The target is ribosomal silencing factor RsfS, from an unclassified member of the Acidobacteriota.

Target sequence: MTETLALAIAAARDKKAEGLVALDLREVSSFTDYFLICHGRNSRHVQAIAASVEEVLGRRRIRPRHVEGFRHAEWVLLDYTDFVVHVFGRERRTFLQLERLWGDAPRLDTPEATVDSPGDRAIDNRSTPH

Starting nanobody, numbered sequentially along the chain: DVQLVESGGGLVQPGGSLRLSCAASGFSHRFSGLGWFRQAPGKEREFIGAIHWSGGSTYYADSEQGRFTISRDNSKNTLYLQMNSLRPEDTAVYYCAKAVMFYFGVDAPEDYDYWGQGTLVTVSS

Computed backbone of the complex, before any changes:
């Protein structure tokens, strides 16, 4: 996982992106190394998530090669070459199909804005029982 | 944003040829798939073929037997459908369609996210 991808994950989480998954495609795709997949509750939320990713990476002078679908906000694609960010509207069923089509791809750890190591401490229910 | 505009339709006699164009813009060349469908009156949209934009790999419906050729011109962002040996059964509205990316399916309308308005091809003597 690159430092740039980690920034994108943090930017999406800052805007409360839902269903966030990072997929490692290096063994299953020759076109990109990773997918970052999430959704927003509505079109404005989708746009806020995508704009956050662009803004955070833009502060580091990292711009996408292409942005597709931002105005319609049902499926926004940000192509950063080594990874692709997909922000779906909740009603767009393609999000679930995309994850299912790549179900065998390894999932990357997507920290929830914490510095905790991977493992049981990243699972809040074990550290802070109900 | 994504735009698809078909052109080149018209009236042609049986046995004739016609080339359709689809001006396509606002998409990622690396992942996008573009395809051609047609719809005859009273029928469902029928897959003709598709192209994976970056590599130029083409896919054709099993029912197509060499009369139709899909190609693209990267410099003009244009998808083409060359139709030869046209028959009255080819009369239909022809649609350009674009998938954000292909997954496993390329031959169903549900695999596509954006559609042009269509261009009419009439094959009649």
């Amino acid at each position: 996982m690159t430092e740039t991808l980690a920034l994108a994950i943090a930017a999406a989480r800052d805007k409360k992106a839902e269903g966030l998954v990072a997929l490692d495609l290096r063994e299953v795709s020759s076109f990109t190394d990773y997918f970052l997949i999430c959704h927003g509750r509505n079109s404005r939320h989708v746009q806020a998530i995508a704009a956050s990713v662009e803004e955070v990476l833009g502060r580091r002078r990292i711009r996408p090669r292409h942005v597709e679908g931002f105005r319609h906000a049902e499926w926004v694609l940000l192509d950063y070459t080594d990874f692709v960010v997909h922000v779906f509207g909740r009603e767009r069923r393609t999000f679930l199909q995309l994850e299912r089509l790549w179900g065998d791809a390894p999932r990357l750890d997507t920290p929830e804005a914490t510095v905790d190591s991977p493992g049981d401490r990243a699972i809040d229910n074990r550290s802070t029982p109900h | 944003d994504v735009q698809l505009v078909e052109s080149g339709g018209g009236l042609v006699q049986p046995g004739g040829s016609l080339r359709l164009s689809c001006a396509a813009s606002g998409f990622s060349h690396r992942f996008s798939g573009l395809g051609w469908f047609r719809q005859a009156p009273g029928k469902e949209r029928e897959f003709i073929g598709a192209i994976h934009w970056s590599g130029g790999s083409t896919y054709y419906a099993d029912s197509e037997q060499g009369r139709f050729t899909i190609s693209r011109d990267n410099s003009k962002n244009t998808l083409y459908l060359q139709m030869n040996s046209l028959r009255p059964e080819d009369t239909a509205v022809y649609y350009c369609a674009k998938a954000v990316m292909f997954y496993f399916g390329v031959d169903a309308p549900e695999d596509y996210d954006y559609w042009g308005q269509g261009t009419l091809v009439t094959v009649s003597s």

All structures, and the effect of every change, are computed predictions rather than measurements.

## Mutant 1: Arg30

If the binder carried valine in place of Arg30, would its predicted binding get stronger?

Result: No, it would weaken instead. This CDR1 position trades a long, positive side chain for a short, nonpolar one. Neither version is placed reliably on the target, so contacts cannot explain the loss.

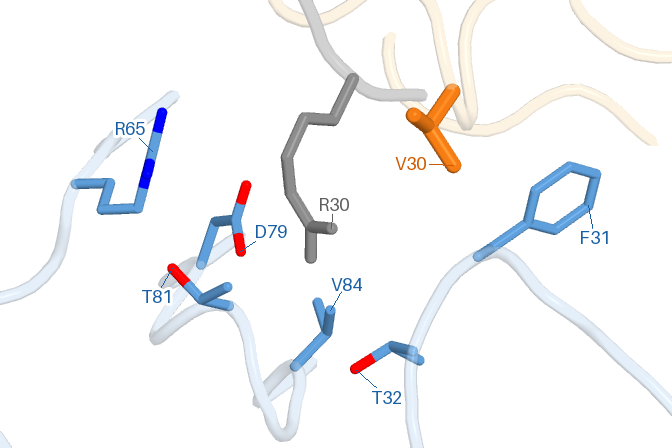
Valine in place of binder Arg30, with the old side chain gray, the new one orange, and target residues including Arg65, Asp79 and Thr81 blue. Here and below, any dashes link polar atoms that lie close in one sampled model; the description keeps to bonds found in a majority of the models.

## Mutant 2: Tyr103

Does leucine in place of Tyr103 hurt or help the binder's modelled binding?

Result: It hurts. Leucine keeps this CDR3 position hydrophobic but lacks the aromatic ring and hydroxyl. With both complexes uncertain, no particular contact can be blamed.

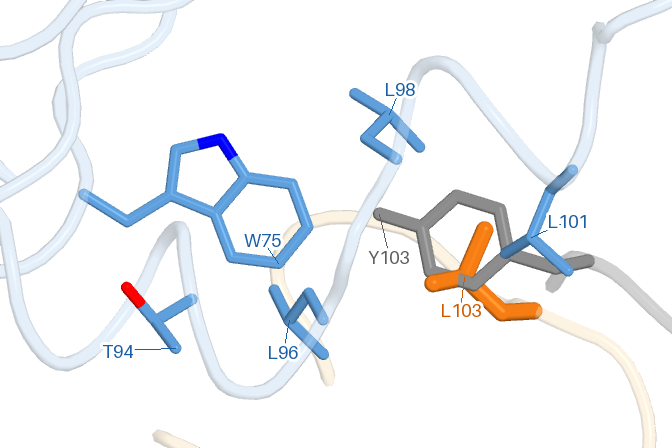
Leucine in place of binder Tyr103, with target Trp75, Leu96, Leu98 and Leu101.

## Mutant 3: Phe31

Would glycine in place of the binder's Phe31 hurt how it sticks to the target?

Result: Yes, it's predicted to hurt. Glycine removes a large hydrophobic side chain and may loosen CDR1, though there is no dependable model of either complex to support a cause.

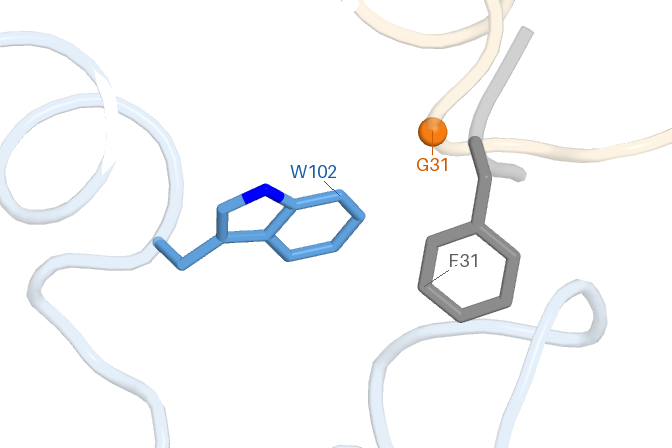
Glycine in place of binder Phe31, with the old binder laid onto the new pose and target Trp102 shown.

## Mutant 4: Lys98

Is predicted binding gained or reduced with asparagine in place of the binder's Lys98?

Result: Reduced. The base of CDR3 loses reach and a positive charge, but its contacts are too uncertain to interpret. The starting design remains the baseline.

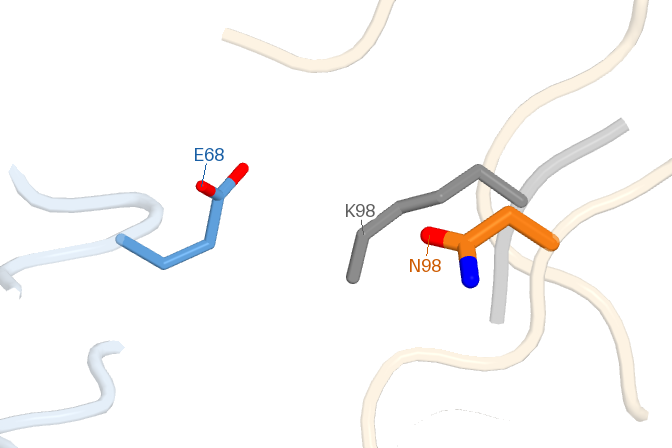
Asparagine in place of binder Lys98, with target Glu68.

## Mutant 5: Phe104

If the binder carried proline in place of Phe104, would its computed binding get stronger?

Result: Yes, it would. The binder now takes up a credible position on the target, although Pro104 makes no consistent contact itself. Proline restricts the backbone and may hold CDR3 in a shape that suits the surface. This mutant becomes the baseline.

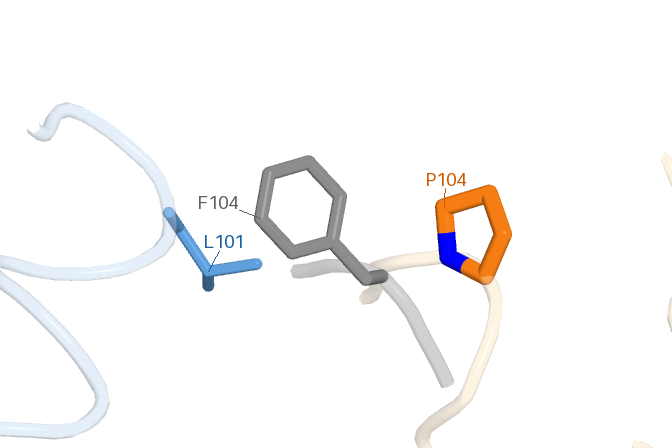
Proline in place of binder Phe104, with target Leu101.

## Mutant 6: Val100

Does isoleucine in place of Val100 hurt or help the binder's predicted binding?

Result: Neither. Both side chains rest against target Trp75 and Leu77, suggesting that either branched hydrophobic residue fits. Binder Tyr114 gains a hydrogen bond to the backbone of target Gly69, without clear benefit. The baseline keeps valine.

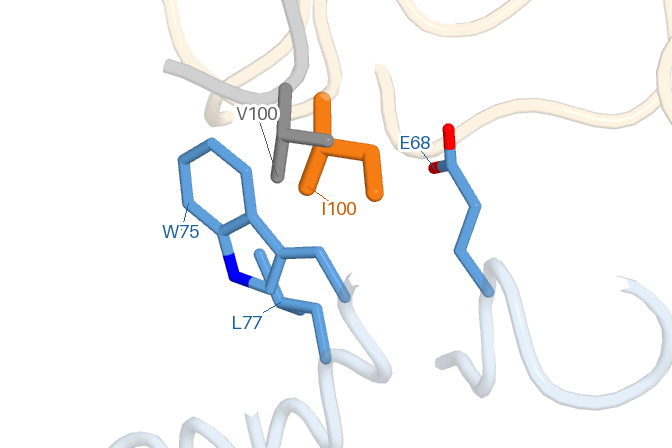
Isoleucine in place of binder Val100, with target Glu68, Trp75 and Leu77.

## Mutant 7: Ser28

Would threonine in place of Ser28 hurt how this binder sticks to the target?

Result: No, the prediction shows no real effect. Both residues lie against target His66 and form a backbone hydrogen bond with target Glu68. Threonine trades the backbone bond with His66 for a side-chain bond to Glu68, and binder Phe31 gains contact with target Leu77. These shifts seem to cancel, and serine stays.

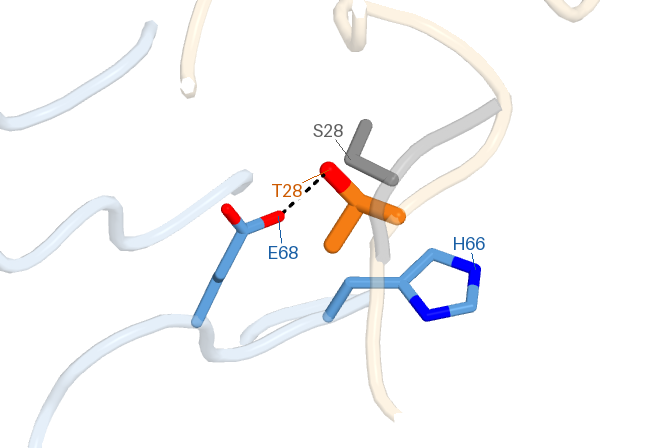
Threonine in place of binder Ser28, with target His66 and Glu68.

## Mutant 8: Phe27

Is modelled binding gained or reduced with histidine in place of the binder's Phe27?

Result: Reduced. Either ring only grazes target His66 and Glu68, but the surrounding contacts shift. Binder His29 now touches His66 and hydrogen-bonds to Glu68, while binder Ser28 loses its packing and backbone bond with His66, and binder Val2 loses contact with Glu68. Phenylalanine may therefore help shape CDR1.

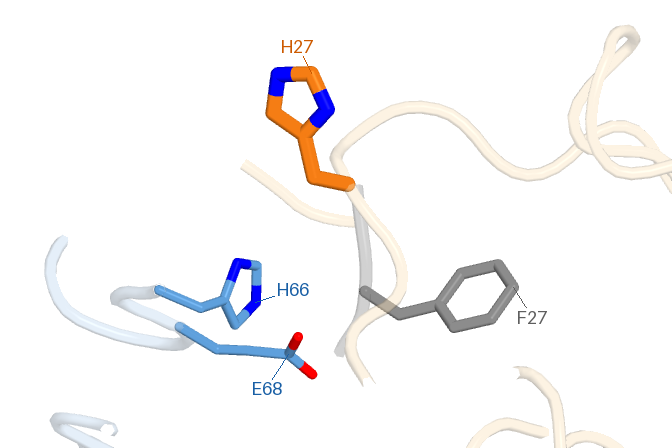
Histidine in place of binder Phe27, with target His66 and Glu68.

## Mutant 9: Phe31

If the binder carried glutamine in place of Phe31, would its binding get stronger?

Result: No, it is predicted to weaken greatly. In the baseline, this ring nestles against the target's own Phe31 and Val84. With glutamine, the binder has no reliable placement. A polar amide probably suits that nonpolar patch poorly, and the earlier loss with glycine also suggests a need for hydrophobic bulk.

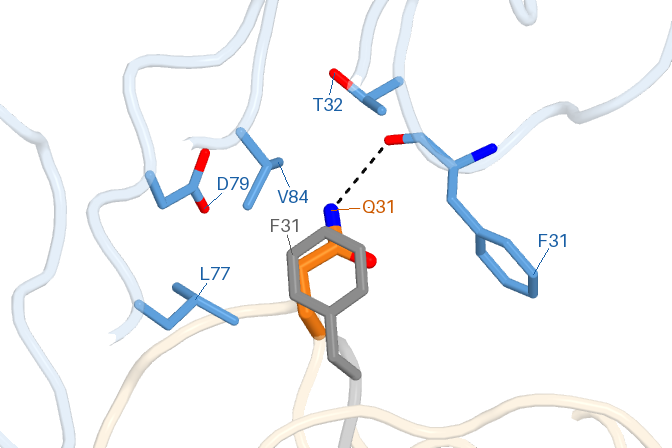
Glutamine in place of binder Phe31, with target Phe31, Leu77, Asp79 and Val84.

## Mutant 10: Val100

Does phenylalanine in place of Val100 hurt or help the binder's computed binding?

Result: It hurts. Valine fits against target Trp75 and Leu77, whereas phenylalanine leaves the complex uncertain. Since isoleucine is tolerated, the site may have room for a little more bulk but not a rigid ring.

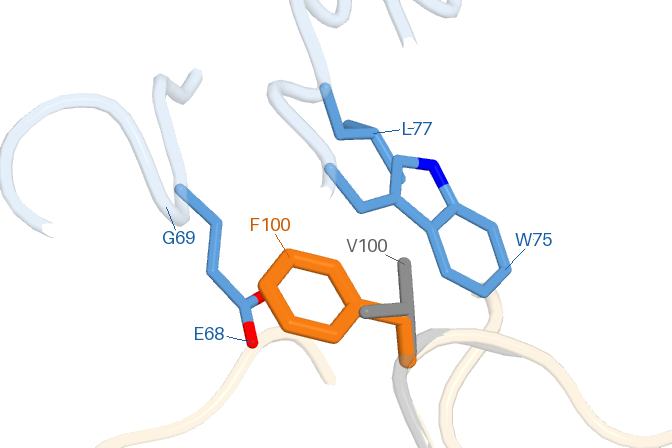
Phenylalanine in place of binder Val100, with target Glu68, Gly69, Trp75 and Leu77.

## Mutant 11: Ser32

Would arginine in place of Ser32 hurt how this binder sticks to the target?

Result: Yes, it's predicted to hurt badly. Serine only brushes target Glu68. Although arginine could in principle pair with that acid, the mutant no longer docks convincingly, perhaps because the long side chain lacks room.

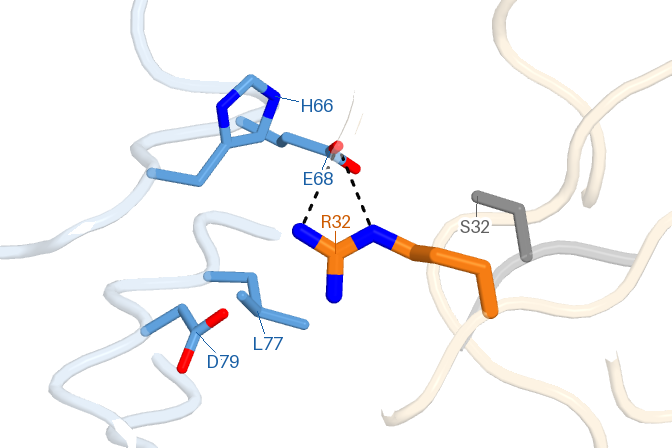
Arginine in place of binder Ser32, with target His66, Glu68, Leu77 and Asp79.

## Mutant 12: Tyr103

Is predicted binding gained or reduced with glycine in place of the binder's Tyr103?

Result: Reduced. Tyrosine leans on target Leu101, and without it the binder's placement becomes doubtful. Leucine also falls short in the starting design, so the broad aromatic ring may matter beyond hydrophobicity alone.

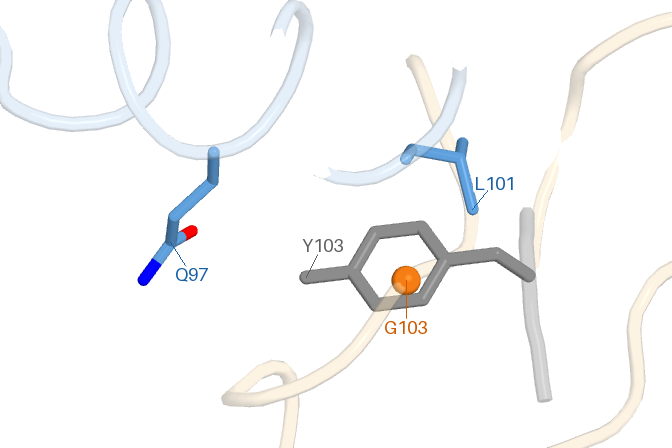
Glycine in place of binder Tyr103, with target Gln97 and Leu101.

## Mutant 13: Ala99

If the binder carried serine in place of Ala99, would its modelled binding get stronger?

Result: Yes, much stronger. Neither residue has a lasting contact with the target, but new ones appear elsewhere. Binder Phe31 meets target Leu77, binder Tyr103 meets target Trp75, and binder Asp111 makes a backbone hydrogen bond with target Arg92. The added hydroxyl may act indirectly by settling the loops. This mutant becomes the baseline, carrying Ser99 and Pro104.

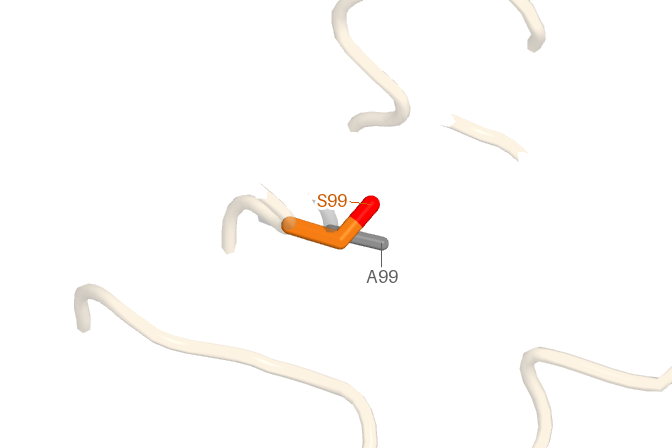
Serine in place of binder Ala99, with no target residue near enough to draw.

## Mutant 14: Val106

Does glutamine in place of Val106 hurt or help the binder's predicted binding?

Result: It helps. Neither side chain consistently reaches the target, so contacts do not explain the gain. A polar residue may simply suit this part of CDR3 better. Gln106 joins the baseline.

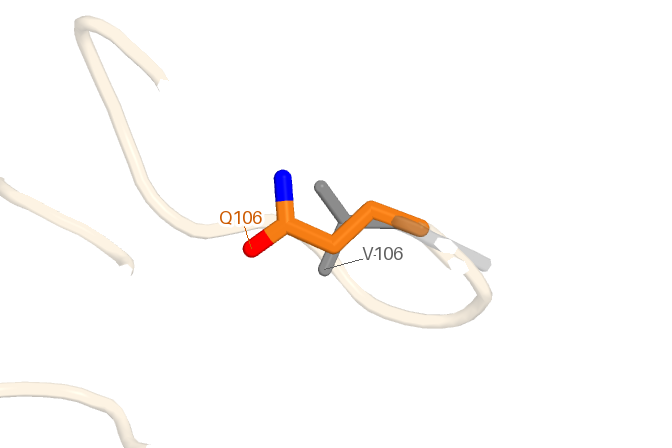
Glutamine in place of binder Val106, with no target residue close enough to show.

## Mutant 15: Ser28

Would arginine in place of Ser28 hurt how this binder sticks to the target?

Result: Yes, it's expected to hurt. Serine sits against target His66 and makes a backbone hydrogen bond with target Glu68. Arginine loses that bond and merely skims His66. Given that threonine is tolerated, a small side chain probably lets the backbone approach closely.

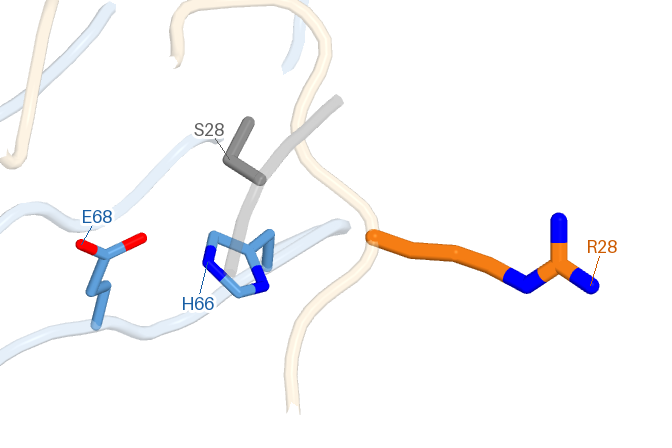
Arginine in place of binder Ser28, with target His66 and Glu68.

## Mutant 16: Phe27

Is computed binding gained or reduced with proline in place of the binder's Phe27?

Result: Sharply reduced. Phenylalanine has only marginal contact with target His66 and Glu68, yet proline leaves no trustworthy complex. As with histidine, the likely cause is a disturbed CDR1, here with a constrained backbone as well.

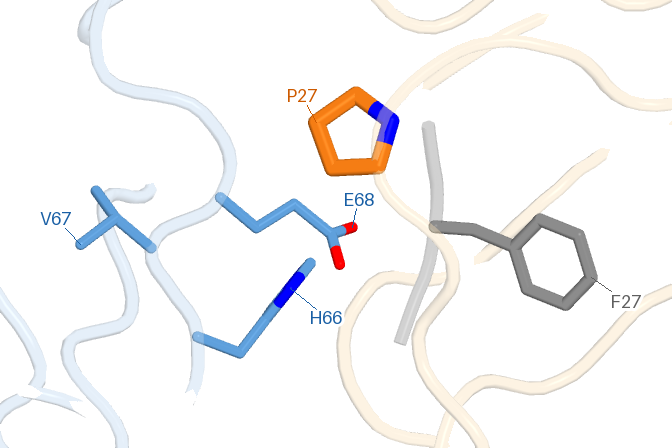
Proline in place of binder Phe27, with the mutant laid onto the earlier design's pose beside target His66, Val67 and Glu68.

## Mutant 17: Ser32

If the binder carried lysine in place of Ser32, would its predicted binding get stronger?

Result: No, it would be far weaker. Serine's light contact with target Glu68 gives way to an uncertain placement. Lysine echoes arginine, suggesting that a long, positive side chain does not fit here despite the nearby acid.

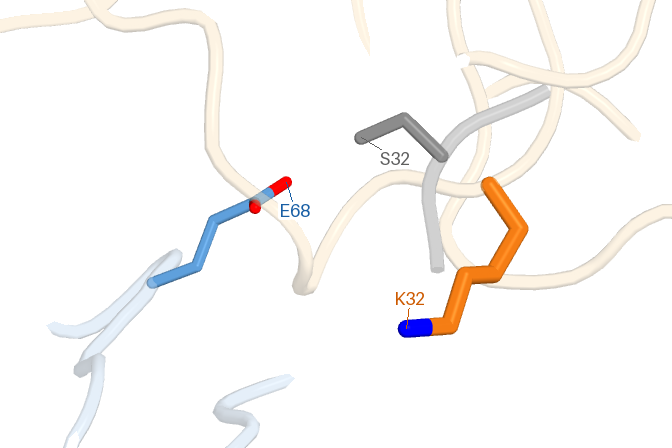
Lysine in place of binder Ser32, with the mutant laid onto the earlier design's pose beside target Glu68.

## Mutant 18: Tyr114

Does tryptophan in place of Tyr114 hurt or help the binder's modelled binding?

Result: Neither. Tyrosine rests on target His72. Tryptophan keeps that contact, adds a hydrogen bond to it and spreads onto target Glu68 and Gly69. However, binder Asp113 comes close to target Glu74, and their like charges may offset the gain. The baseline keeps tyrosine.

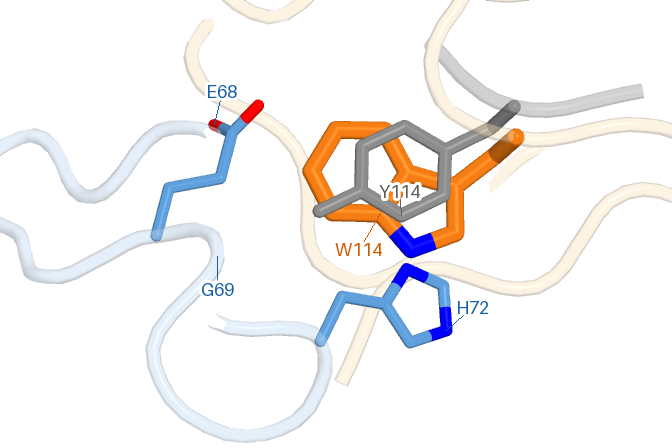
Tryptophan in place of binder Tyr114, with target Glu68, Gly69 and His72.

## What does this target want from a binder?

The best design carries serine in place of Ala99, proline in place of Phe104 and glutamine in place of Val106. It is predicted to bind far better than the start, with a confidently modelled interface.

Final sequence: DVQLVESGGGLVQPGGSLRLSCAASGFSHRFSGLGWFRQAPGKEREFIGAIHWSGGSTYYADSEQGRFTISRDNSKNTLYLQMNSLRPEDTAVYYCAKSVMFYPGQDAPEDYDYWGQGTLVTVSS

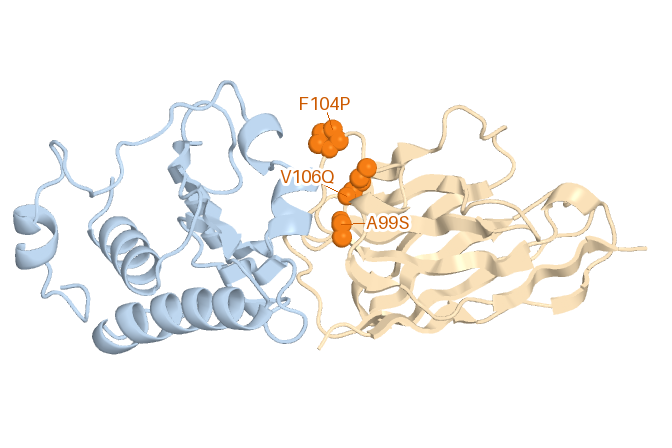
The final complex, with the target pale blue, the binder pale orange and side chains that differ from the start as orange spheres.

The predictions favor a hydrophobic center. The binder's aromatic Phe31 covers target Phe31, Leu77 and Val84, and its aromatic Tyr103 covers target Trp75, Leu96 and Leu101. Binder position 100 suits valine or isoleucine against target Trp75 and Leu77. Binder Met101, never varied here, lies among target Phe35, Trp75, His86, Leu98 and Trp102.

Around that center, they favor complementary charges: binder Arg30, Lys98 and Asp113 form salt bridges with target Asp79, Glu68 and Arg92, respectively. Serine or threonine at binder position 28 keeps the backbone bonded to target Glu68, and tyrosine or tryptophan at 114 covers target His72.

They also favor residues that seem to support the binder's loops while making little or no target contact: Phe27, Ser99, Pro104 and Gln106. They disfavor long, positive side chains at binder positions 28 and 32, a bulky ring at 100, and replacing the hydrophobic rings at 27, 31 and 103 or the positive charges at 30 and 98.